Designing a minibinder against a YceI family protein

The target is a YceI family protein from Halieaceae, or possibly one domain of it. Its site is mainly a face of β-strands, where the aromatic F58 lies among polar side chains, with acidic residues and loops nearby.

Target sequence: MSLLRKTQHLFLTGILLACSGVALADWELDDSASVINFVSVKNDSVAELHSFPSLTGFIGAAGNAQLTVELESVETLIDVRNERMREMLFETVKFPVATIAAEVDPGVLAMAAEGGVVTVDLPVTLSLHGQEKTLTASLVVVGEGEKHLRVFSATPLLLNAADFGLAEGVAALQKVAGLQAISTAIPVTLQLQFVKVP

Starting binder, a helical design of 88 residues: QLTRDFLEMIVLQLEGMRRGRLRRDELREFISRYLRKARSPREARRAFRKLLFAFKFYARELGIPFDPRYEELFEEIFEEIIRERERR

Co-folded model of the target and the binder:
């Protein structure tokens, strides 16, 4: 092997490592810039918007993503309803958090971090009220400068409360509020900001 | 948001767990420092849950089992810190 070929081999190896060095970075959720919203429908036609503002999450460099929702943080803009949801629906003493887990292709994260807009359909595992279900989330991932990613729903996630053992809690809320019906079909949207871990 | 210093401390404690050399007094001081800005027991509990989540996340990333007995230890330490803050 000529000296020139050895030099070219070492140089290409060095360039490949530098080019493959797109941020193998961890990302931390900024809950001050993030929210999960969900919609309830009462009496067949009255939609109301609710939120979870208290979130924790990470995306690891290898694409392991985990997010928790502090269920006590539920906000319905009516204090007594917030308490009823904590106690009667979510049972937050026993089940304080919901967990969302996914594996994200690191290439998606890299493209977004370089200023791309990437839309993905991603299997997510939701643990809520002691039940675990896998569903598909349609998400947009966008870079905002070097240190921020924004992730949001391309379309709402469609959940059913009955799939998580919540149908009895919904019925209890309906009864105490004097309502004719509360739908168990629950649209959910995500608006998340991640910050690069230093 | 995690600083580099807090992340380094999380990793250090997790490596101690792997080797069976976790020092309770060092963990307690770290947790107490992490909770320093919390102004109420509710704020402290929320910050504590975030810290515990970060430990579990990085334990998984490092391939370190997070035994439920460690979670019990974290809870015991948290309760001690809260009792000390309320002893006035």
């Amino acid at each position: 092997m000529s000296l020139l070929r050895k030099t070219q081999h070492l140089f290409l190896t060095g360039i490949l490592l530098a080019c493959s060095g797109v941020a193998l970075a961890d990302w931390e959720l900024d809950d001050s810039a993030s929210v999960i919203n969900f919609v309830s429908v009462k009496n067949d036609s009255v939609a109301e918007l609710h939120s979870f503002p208290s979130l924790t999450g990470f995306i690891g460099a290898a694409g392991n993503a985990q997010l928790t929702v502090e269920l006590e943080s539920v906000e319905t803009l009516i204090d007594v309803r917030n308490e009823r949801m904590r106690e009667m629906l979510f049972e937050t003493v026993k089940f304080p958090v919901a967990t969302i887990a996914a594996e994200v292709d690191p290439g998606v994260l890299a493209m977004a971090a370089e200023g791309g807009v990437v839309t993905v359909d991603l299997p997510v595992t939701l643990s809520l009220h002691g039940q675990e279900k896998t569903l598909t989330a349609s998400l947009v991932v966008v870079g905002e400068g070097e240190k921020h990613l924004r992730v949001f729903s391309a379309t709402p996630l469609l959940l059913n409360a009955a799939d998580f053992g919540l149908a009895e809690g919904v019925a209890a809320l309906q009864k105490v509020a004097g309502l004719q019906a509360i739908s168990t079909a629950i649209p959910v949207t995500l608006q998340l900001q991640f910050v690069k871990v230093p | 948001q995690l600083t580099r210093d807090f992340l380094e401390m999380i990793v250090l404690q997790l490596e101690g767990m792997r080797r069976g050399r976790l020092r309770r007094d060092e963990l307690r001081e770290f947790i107490s420092r992490y909770l320093r800005k919390a102004r109420s027991p509710r704020e402290a509990r929320r910050a504590f849950r975030k810290l515990l989540f970060a430990f579990k996340f990085y334990a998984r990333e490092l391939g370190i089992p997070f035994d439920p007995r460690y979670e019990e230890l974290f809870e015991e330490i948290f309760e001690e810190i809260i009792r000390e803050r309320e002893r006035r």

Every structure here, and every gain, loss or tie in binding, is a computational estimate rather than a measurement.

The starting binder presents its third helix to the site. Its F53, A54, F57 and Y58 gather around target F58, while its R46, R49 and K50 form salt bridges with target D31 or E70. Each mutant is built on the best design so far and compared with it. Residues belong to the binder unless marked as the target's.

1. Where R46→K is made, predicted affinity falls. In helix 3, arginine bridges target D31 and E70, whereas the shorter lysine reaches only D31. The binder shifts, and Q1 loses its hold on target E28 and L29. Keeping the positive charge is apparently not enough, and the starting design stays.

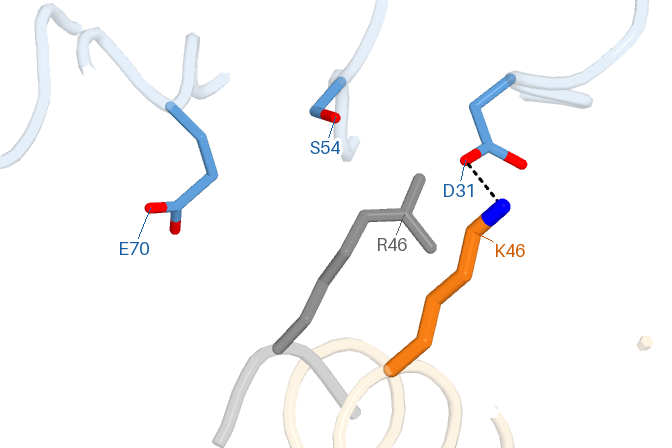
R46→K near target D31, S54 and E70, with the old side chain gray, the new one orange and target residues blue. Each close-up shows one of several predicted models, with close polar atoms joined by dashes; the description keeps to bonds found in a majority of the models.

2. Against the target, the L2→Y, K50→M mutant is predicted to perform far worse than the best design so far. L2, in the N-terminal loop, normally lies against target E28 and F58, and K50 pairs with target D31. Methionine cannot form that salt bridge, and tyrosine may be too bulky, but no reliable binding arrangement emerges to distinguish these explanations.

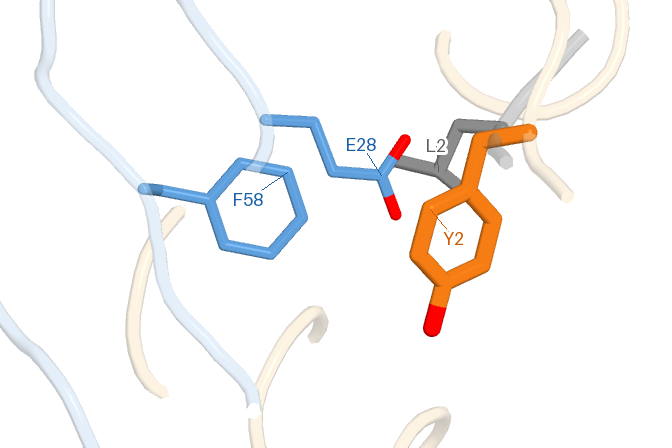
L2→Y beside target E28 and F58, overlaid on the earlier design's pose.

3. The L2→K, R49→K mutant is expected to bind far less tightly than the best design so far. It puts a charge where leucine covered target F58 and shortens the helix 3 side chain that bridges target E70. Either could be costly, and the model cannot place this binder with confidence.

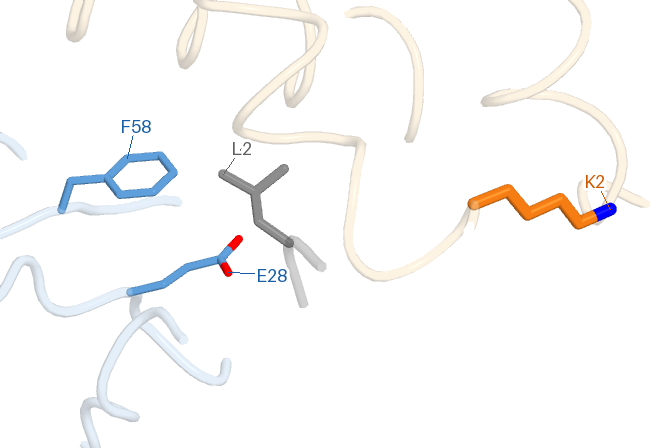
L2→K beside target E28 and F58, superimposed on the earlier pose.

4. With L7→E and R60→H, predicted affinity drops sharply, and no dependable complex is found. L7 in helix 1 only grazes target V197, as R60 in helix 3 does target N64 and Q66. Such light contacts do not explain the loss, although added negative charge may suit this acidic site poorly.

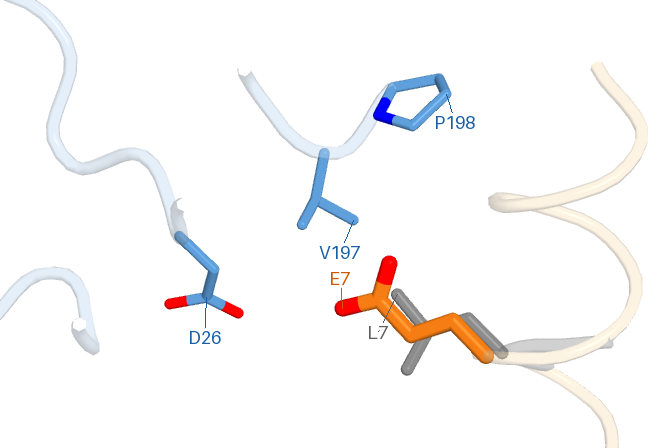
L7→E near target D26, V197 and P198, overlaid on the earlier pose.

5. The Q1→L, L12→Y mutant performs better in prediction than the best design so far. L1 gives up glutamine's hydrogen bond to the backbone of target L29 and rests against target E28 and D30. Y12, in helix 1, just brushes target L16. Elsewhere, R42 gains a salt bridge to target E72 and R60 a hydrogen bond to target N64. Neither substitution can be credited separately, and both are carried forward.

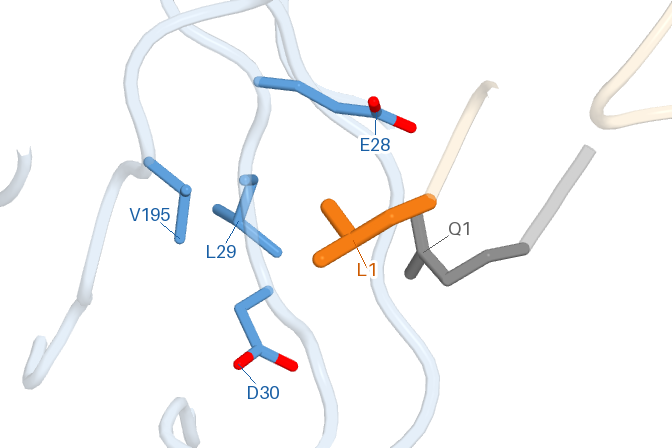
Q1→L among target E28, L29, D30 and V195.

6. On its own, R46→I is predicted to tighten binding. In the current design, R46 pairs with target E72; isoleucine instead packs against target E70. Since R42 also reaches that E72, the charge at 46 may be dispensable. Isoleucine keeps a contact with target E70, which the earlier lysine lost. This substitution is retained.

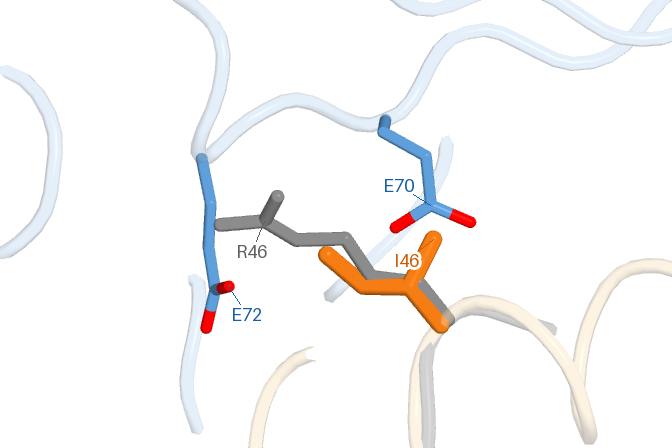
R46→I beside target E70 and E72.

7. Where L1→A, L2→F and K50→M are combined, computed affinity falls steeply. The first two residues let go of the target, including E28. The salt bridge from position 50 to target D31 disappears, and M50 meets target V104, V108 and V120 in a different binding arrangement. Removing several anchors together probably leaves too little to fix the original orientation.

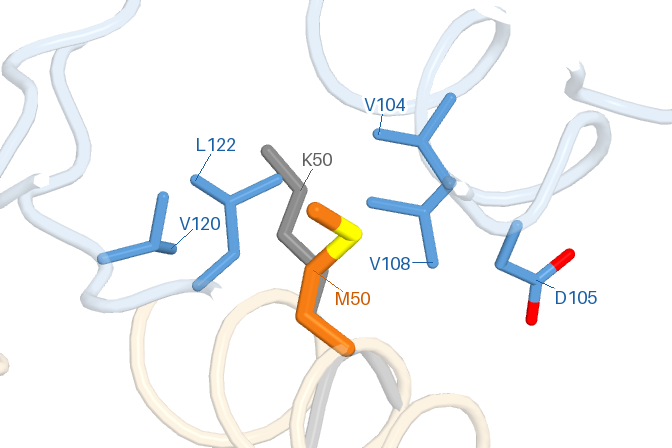
K50→M near target V104, V108 and V120, with the old binder laid onto the new pose.

8. Against the target, the L2→K, R49→L, F57→Y mutant is modelled as far worse than the best design so far, with no convincing placement. Leucine cannot replace the salt bridge from R49 to target E70, and tyrosine adds a hydroxyl where F57 fits against target F58, I59, N64 and Q66. Every mutant that alters L2 has fared badly, though each carries other substitutions.

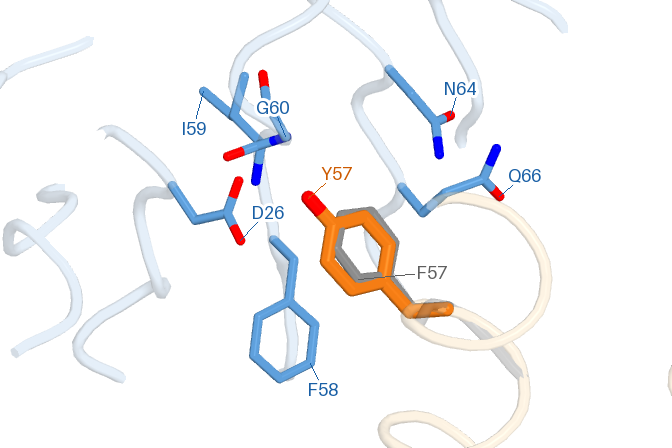
F57→Y near target F58, I59, N64 and Q66, superimposed on the earlier pose.

9. The F53→K, F57→W mutant is expected to bind much more weakly, and its position on the target is unresolved. F53 normally spreads across target T56, F58, Q66, L67 and T68, with F57 one helical turn away. Lysine removes one flat, nonpolar ring and tryptophan enlarges the other, plausibly spoiling the fit at the center of the interface.

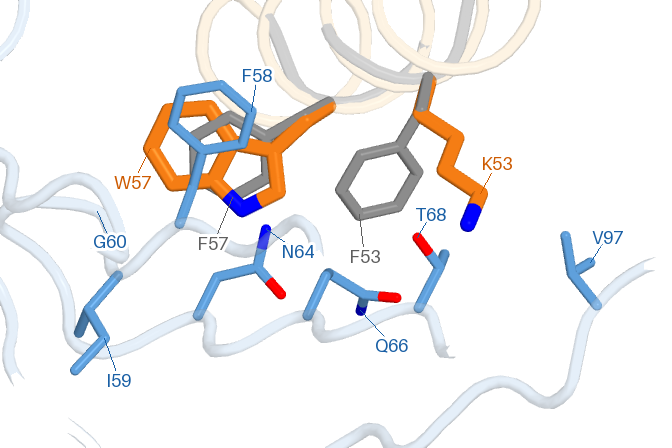
F53→K and F57→W near target F58, N64, Q66 and T68, overlaid on the earlier pose.

10. Where L62→N is made, predicted affinity is essentially preserved. This helix 3 leucine has no lasting target contact, while asparagine touches target V22 and A23 and hydrogen-bonds to the latter's backbone. Meanwhile, R60 loses a salt bridge to target E103. The gains and losses may cancel, and the substitution is not kept.

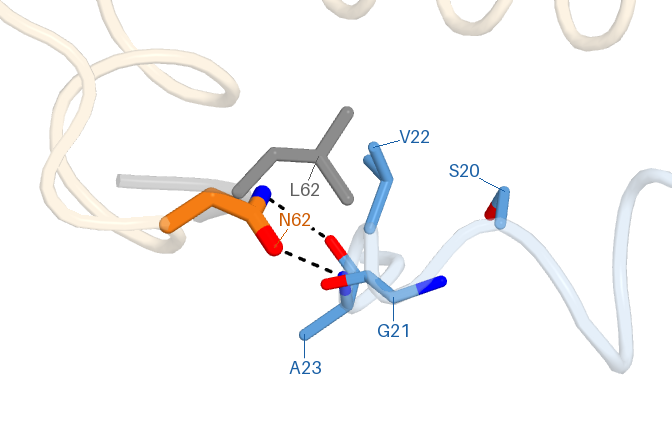
L62→N beside target S20, G21, V22 and A23.

11. The D5→E, L7→R, R60→Q mutant is predicted to outperform the best design so far. Position 5 stays clear of the target, but R7 packs against target V197, which leucine only skimmed. Q60 trades arginine's bonds to target N64 and E103 for a hydrogen bond to target Q66. F57 and Y58 also gain contact with target A25, and Y58 with target L24. A closer fit around the rim may explain the joint gain, and all three substitutions go forward.

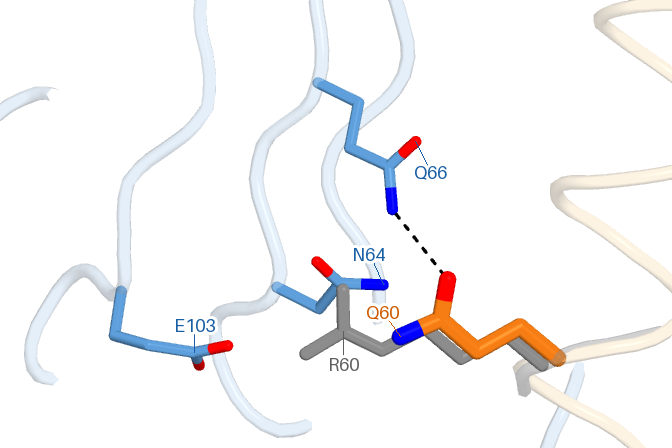
R60→Q near target N64, Q66 and E103.

12. The Y58→F, E61→R, L62→A mutant is expected to bind less tightly than the best design so far. Phenylalanine still meets target F58 but loses tyrosine's contacts with target L24 and A25, and A62 no longer brushes that loop. R61 exchanges a hydrogen bond to target N64 for a salt bridge to target D26. The new charge pair apparently cannot offset the lost contacts.

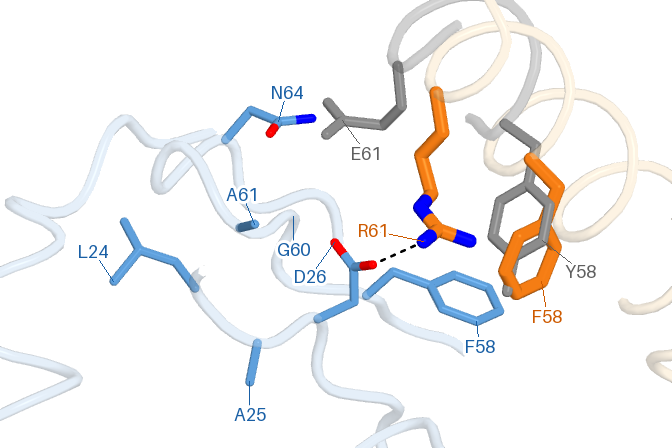
E61→R and Y58→F near target L24, A25, D26, F58 and N64.

13. With R39→K and R49→Q, predicted affinity declines. Loop position 39 makes no sustained target contact in either form. Q49 still lies against target P96 but lacks arginine's salt bridges to target E70 and E72, making it the likelier cause.

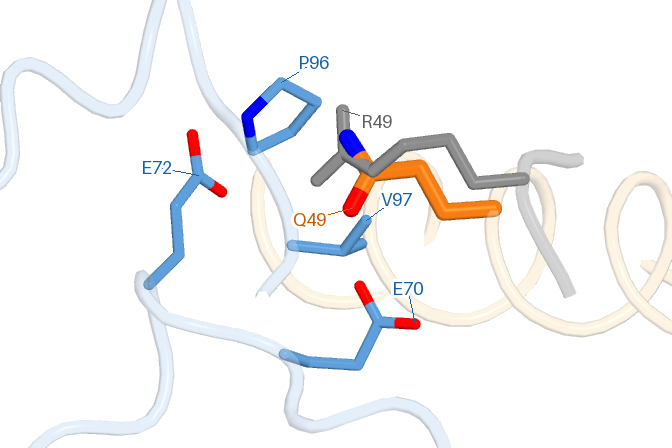
R49→Q near target E70, E72, P96 and V97.

14. The R4→Q, R33→E, R88→Q mutant is computed to perform on a par with the best design so far. These positions, in helix 1, helix 2 and the tail, form no stable target contacts before or after, which probably explains their tolerance. R7 gains a salt bridge to target E28 without evident benefit, and the substitutions are set aside.

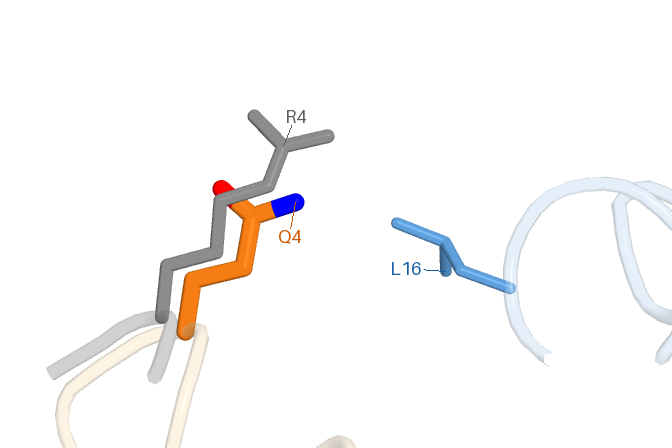
R4→Q shown with target L16.

15. Taken alone, R49→Q is predicted to weaken binding. Contact with target P96 again survives, while the salt bridges to target E70 and E72 vanish, and R42 also loses its bonds to that E72. This suffices to account for the decline in mutant 13 and suggests that the acidic pair needs a positive partner at 49.

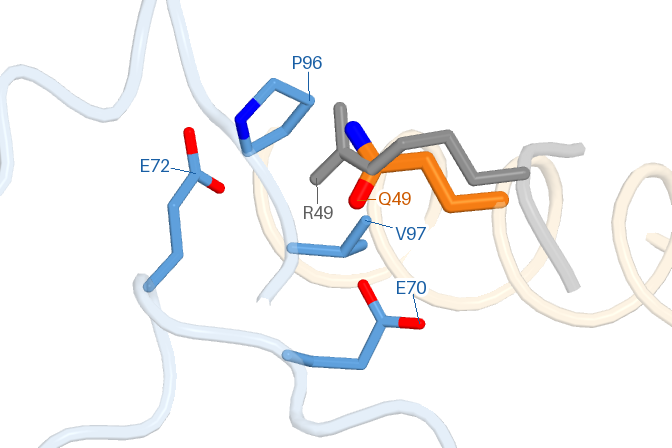
R49→Q beside target E70, E72 and P96.

16. Where R23→N, F53→S and L62→N are combined, modelled affinity decreases. Loop position 23 remains away from the target. The small S53 scarcely reaches target F58 and T68, leaving much of the old ring's footprint bare. N62 again hydrogen-bonds to the backbone of target A23, but this does not appear to make up the loss.

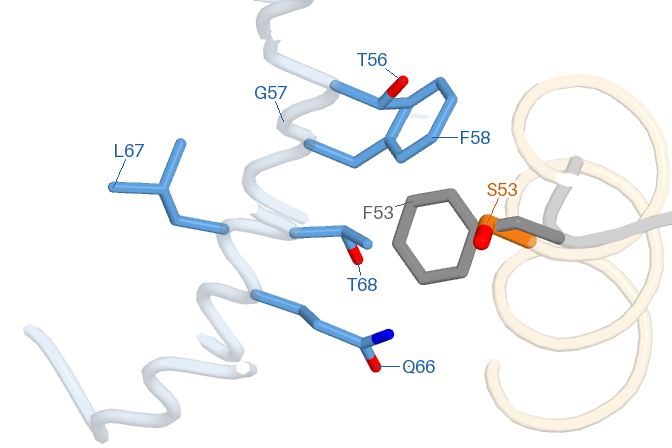
F53→S over target T56, F58, Q66, L67 and T68.

17. Against the target, the F53→S mutant is predicted to perform far worse than the best design so far. Serine makes only glancing contact with target T56, F58 and T68, and L2 also comes away from that F58. The ring thus seems central to seating the binder. The milder loss in mutant 16 suggests that its other substitutions partly compensate, perhaps through N62.

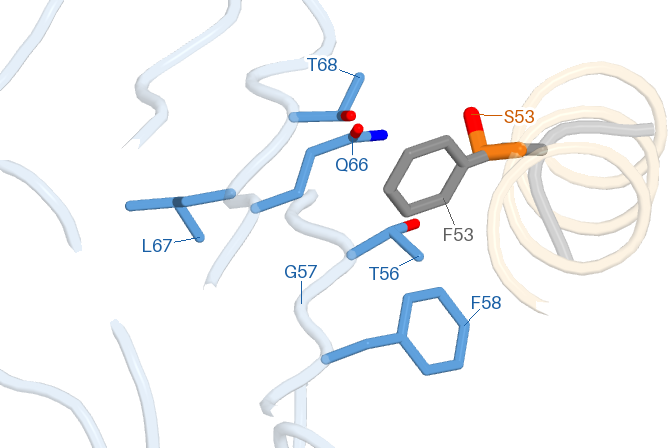
F53→S above target T56, F58 and T68.

18. The R49→Q, L62→N, F74→M mutant is expected to bind far less tightly than the best design so far. Position 49 again loses its salt bridges, and the bond from N62 to target A23 offers no rescue. The contacts do not fully explain why the loss exceeds that of R49→Q alone. Position 74, in helix 4, stays off the target, so replacing its ring might disturb the binder's own core.

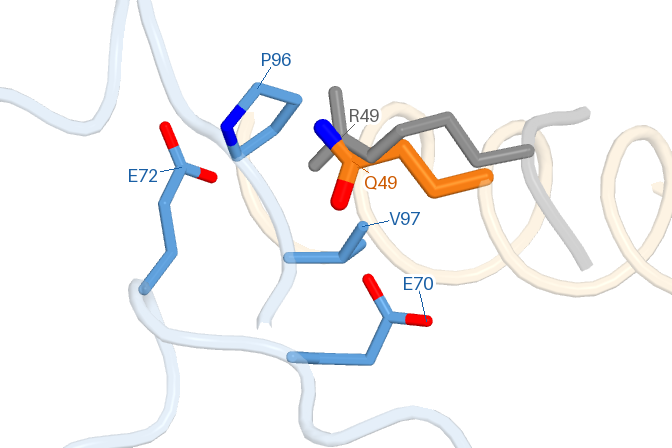
R49→Q shown with target E70, E72, P96 and V97.

The best design overall is mutant 11, which carries Q1→L, D5→E, L7→R, L12→Y, R46→I and R60→Q. It is predicted to bind far better than the starting design, through a confidently modelled interface.

Final sequence: LLTREFREMIVYQLEGMRRGRLRRDELREFISRYLRKARSPREARIAFRKLLFAFKFYAQELGIPFDPRYEELFEEIFEEIIRERERR

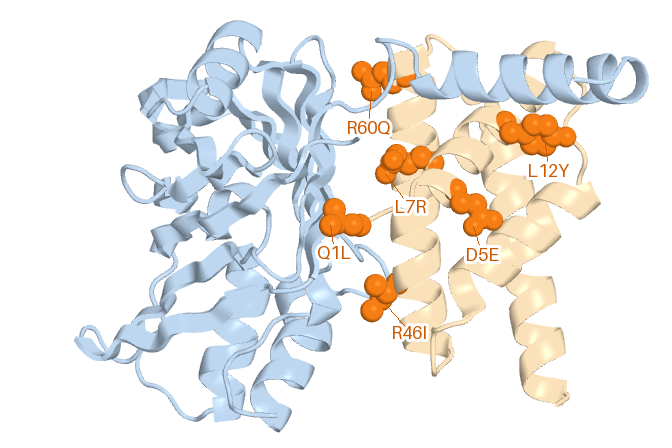
The final complex, with the target pale blue, the binder pale orange and side chains that differ from the start as orange spheres.

The predictions favor a binder whose third helix covers target F58 and its neighbors with F53, A54, F57 and Y58. Beside this largely aromatic patch, they favor arginine at 49 for target E70 and E72, and isoleucine at 46 to pack against target E70. Single substitutions support the choices at 46, 49 and 53 most directly.

With less certainty, the models favor positive charges at 42 and 50 for target E72 and D31, leucines at 1 and 2 against target E28, and arginine at 7 against target V197. Hydrogen-bonding side chains at 60 and 61 suit target Q66 and N64. The predictions argue against shrinking F53, neutralizing R49 or placing lysine at 46, and for caution in altering L2, K50 or F57. An added hydrogen bond or salt bridge at the rim does not by itself promise tighter predicted binding.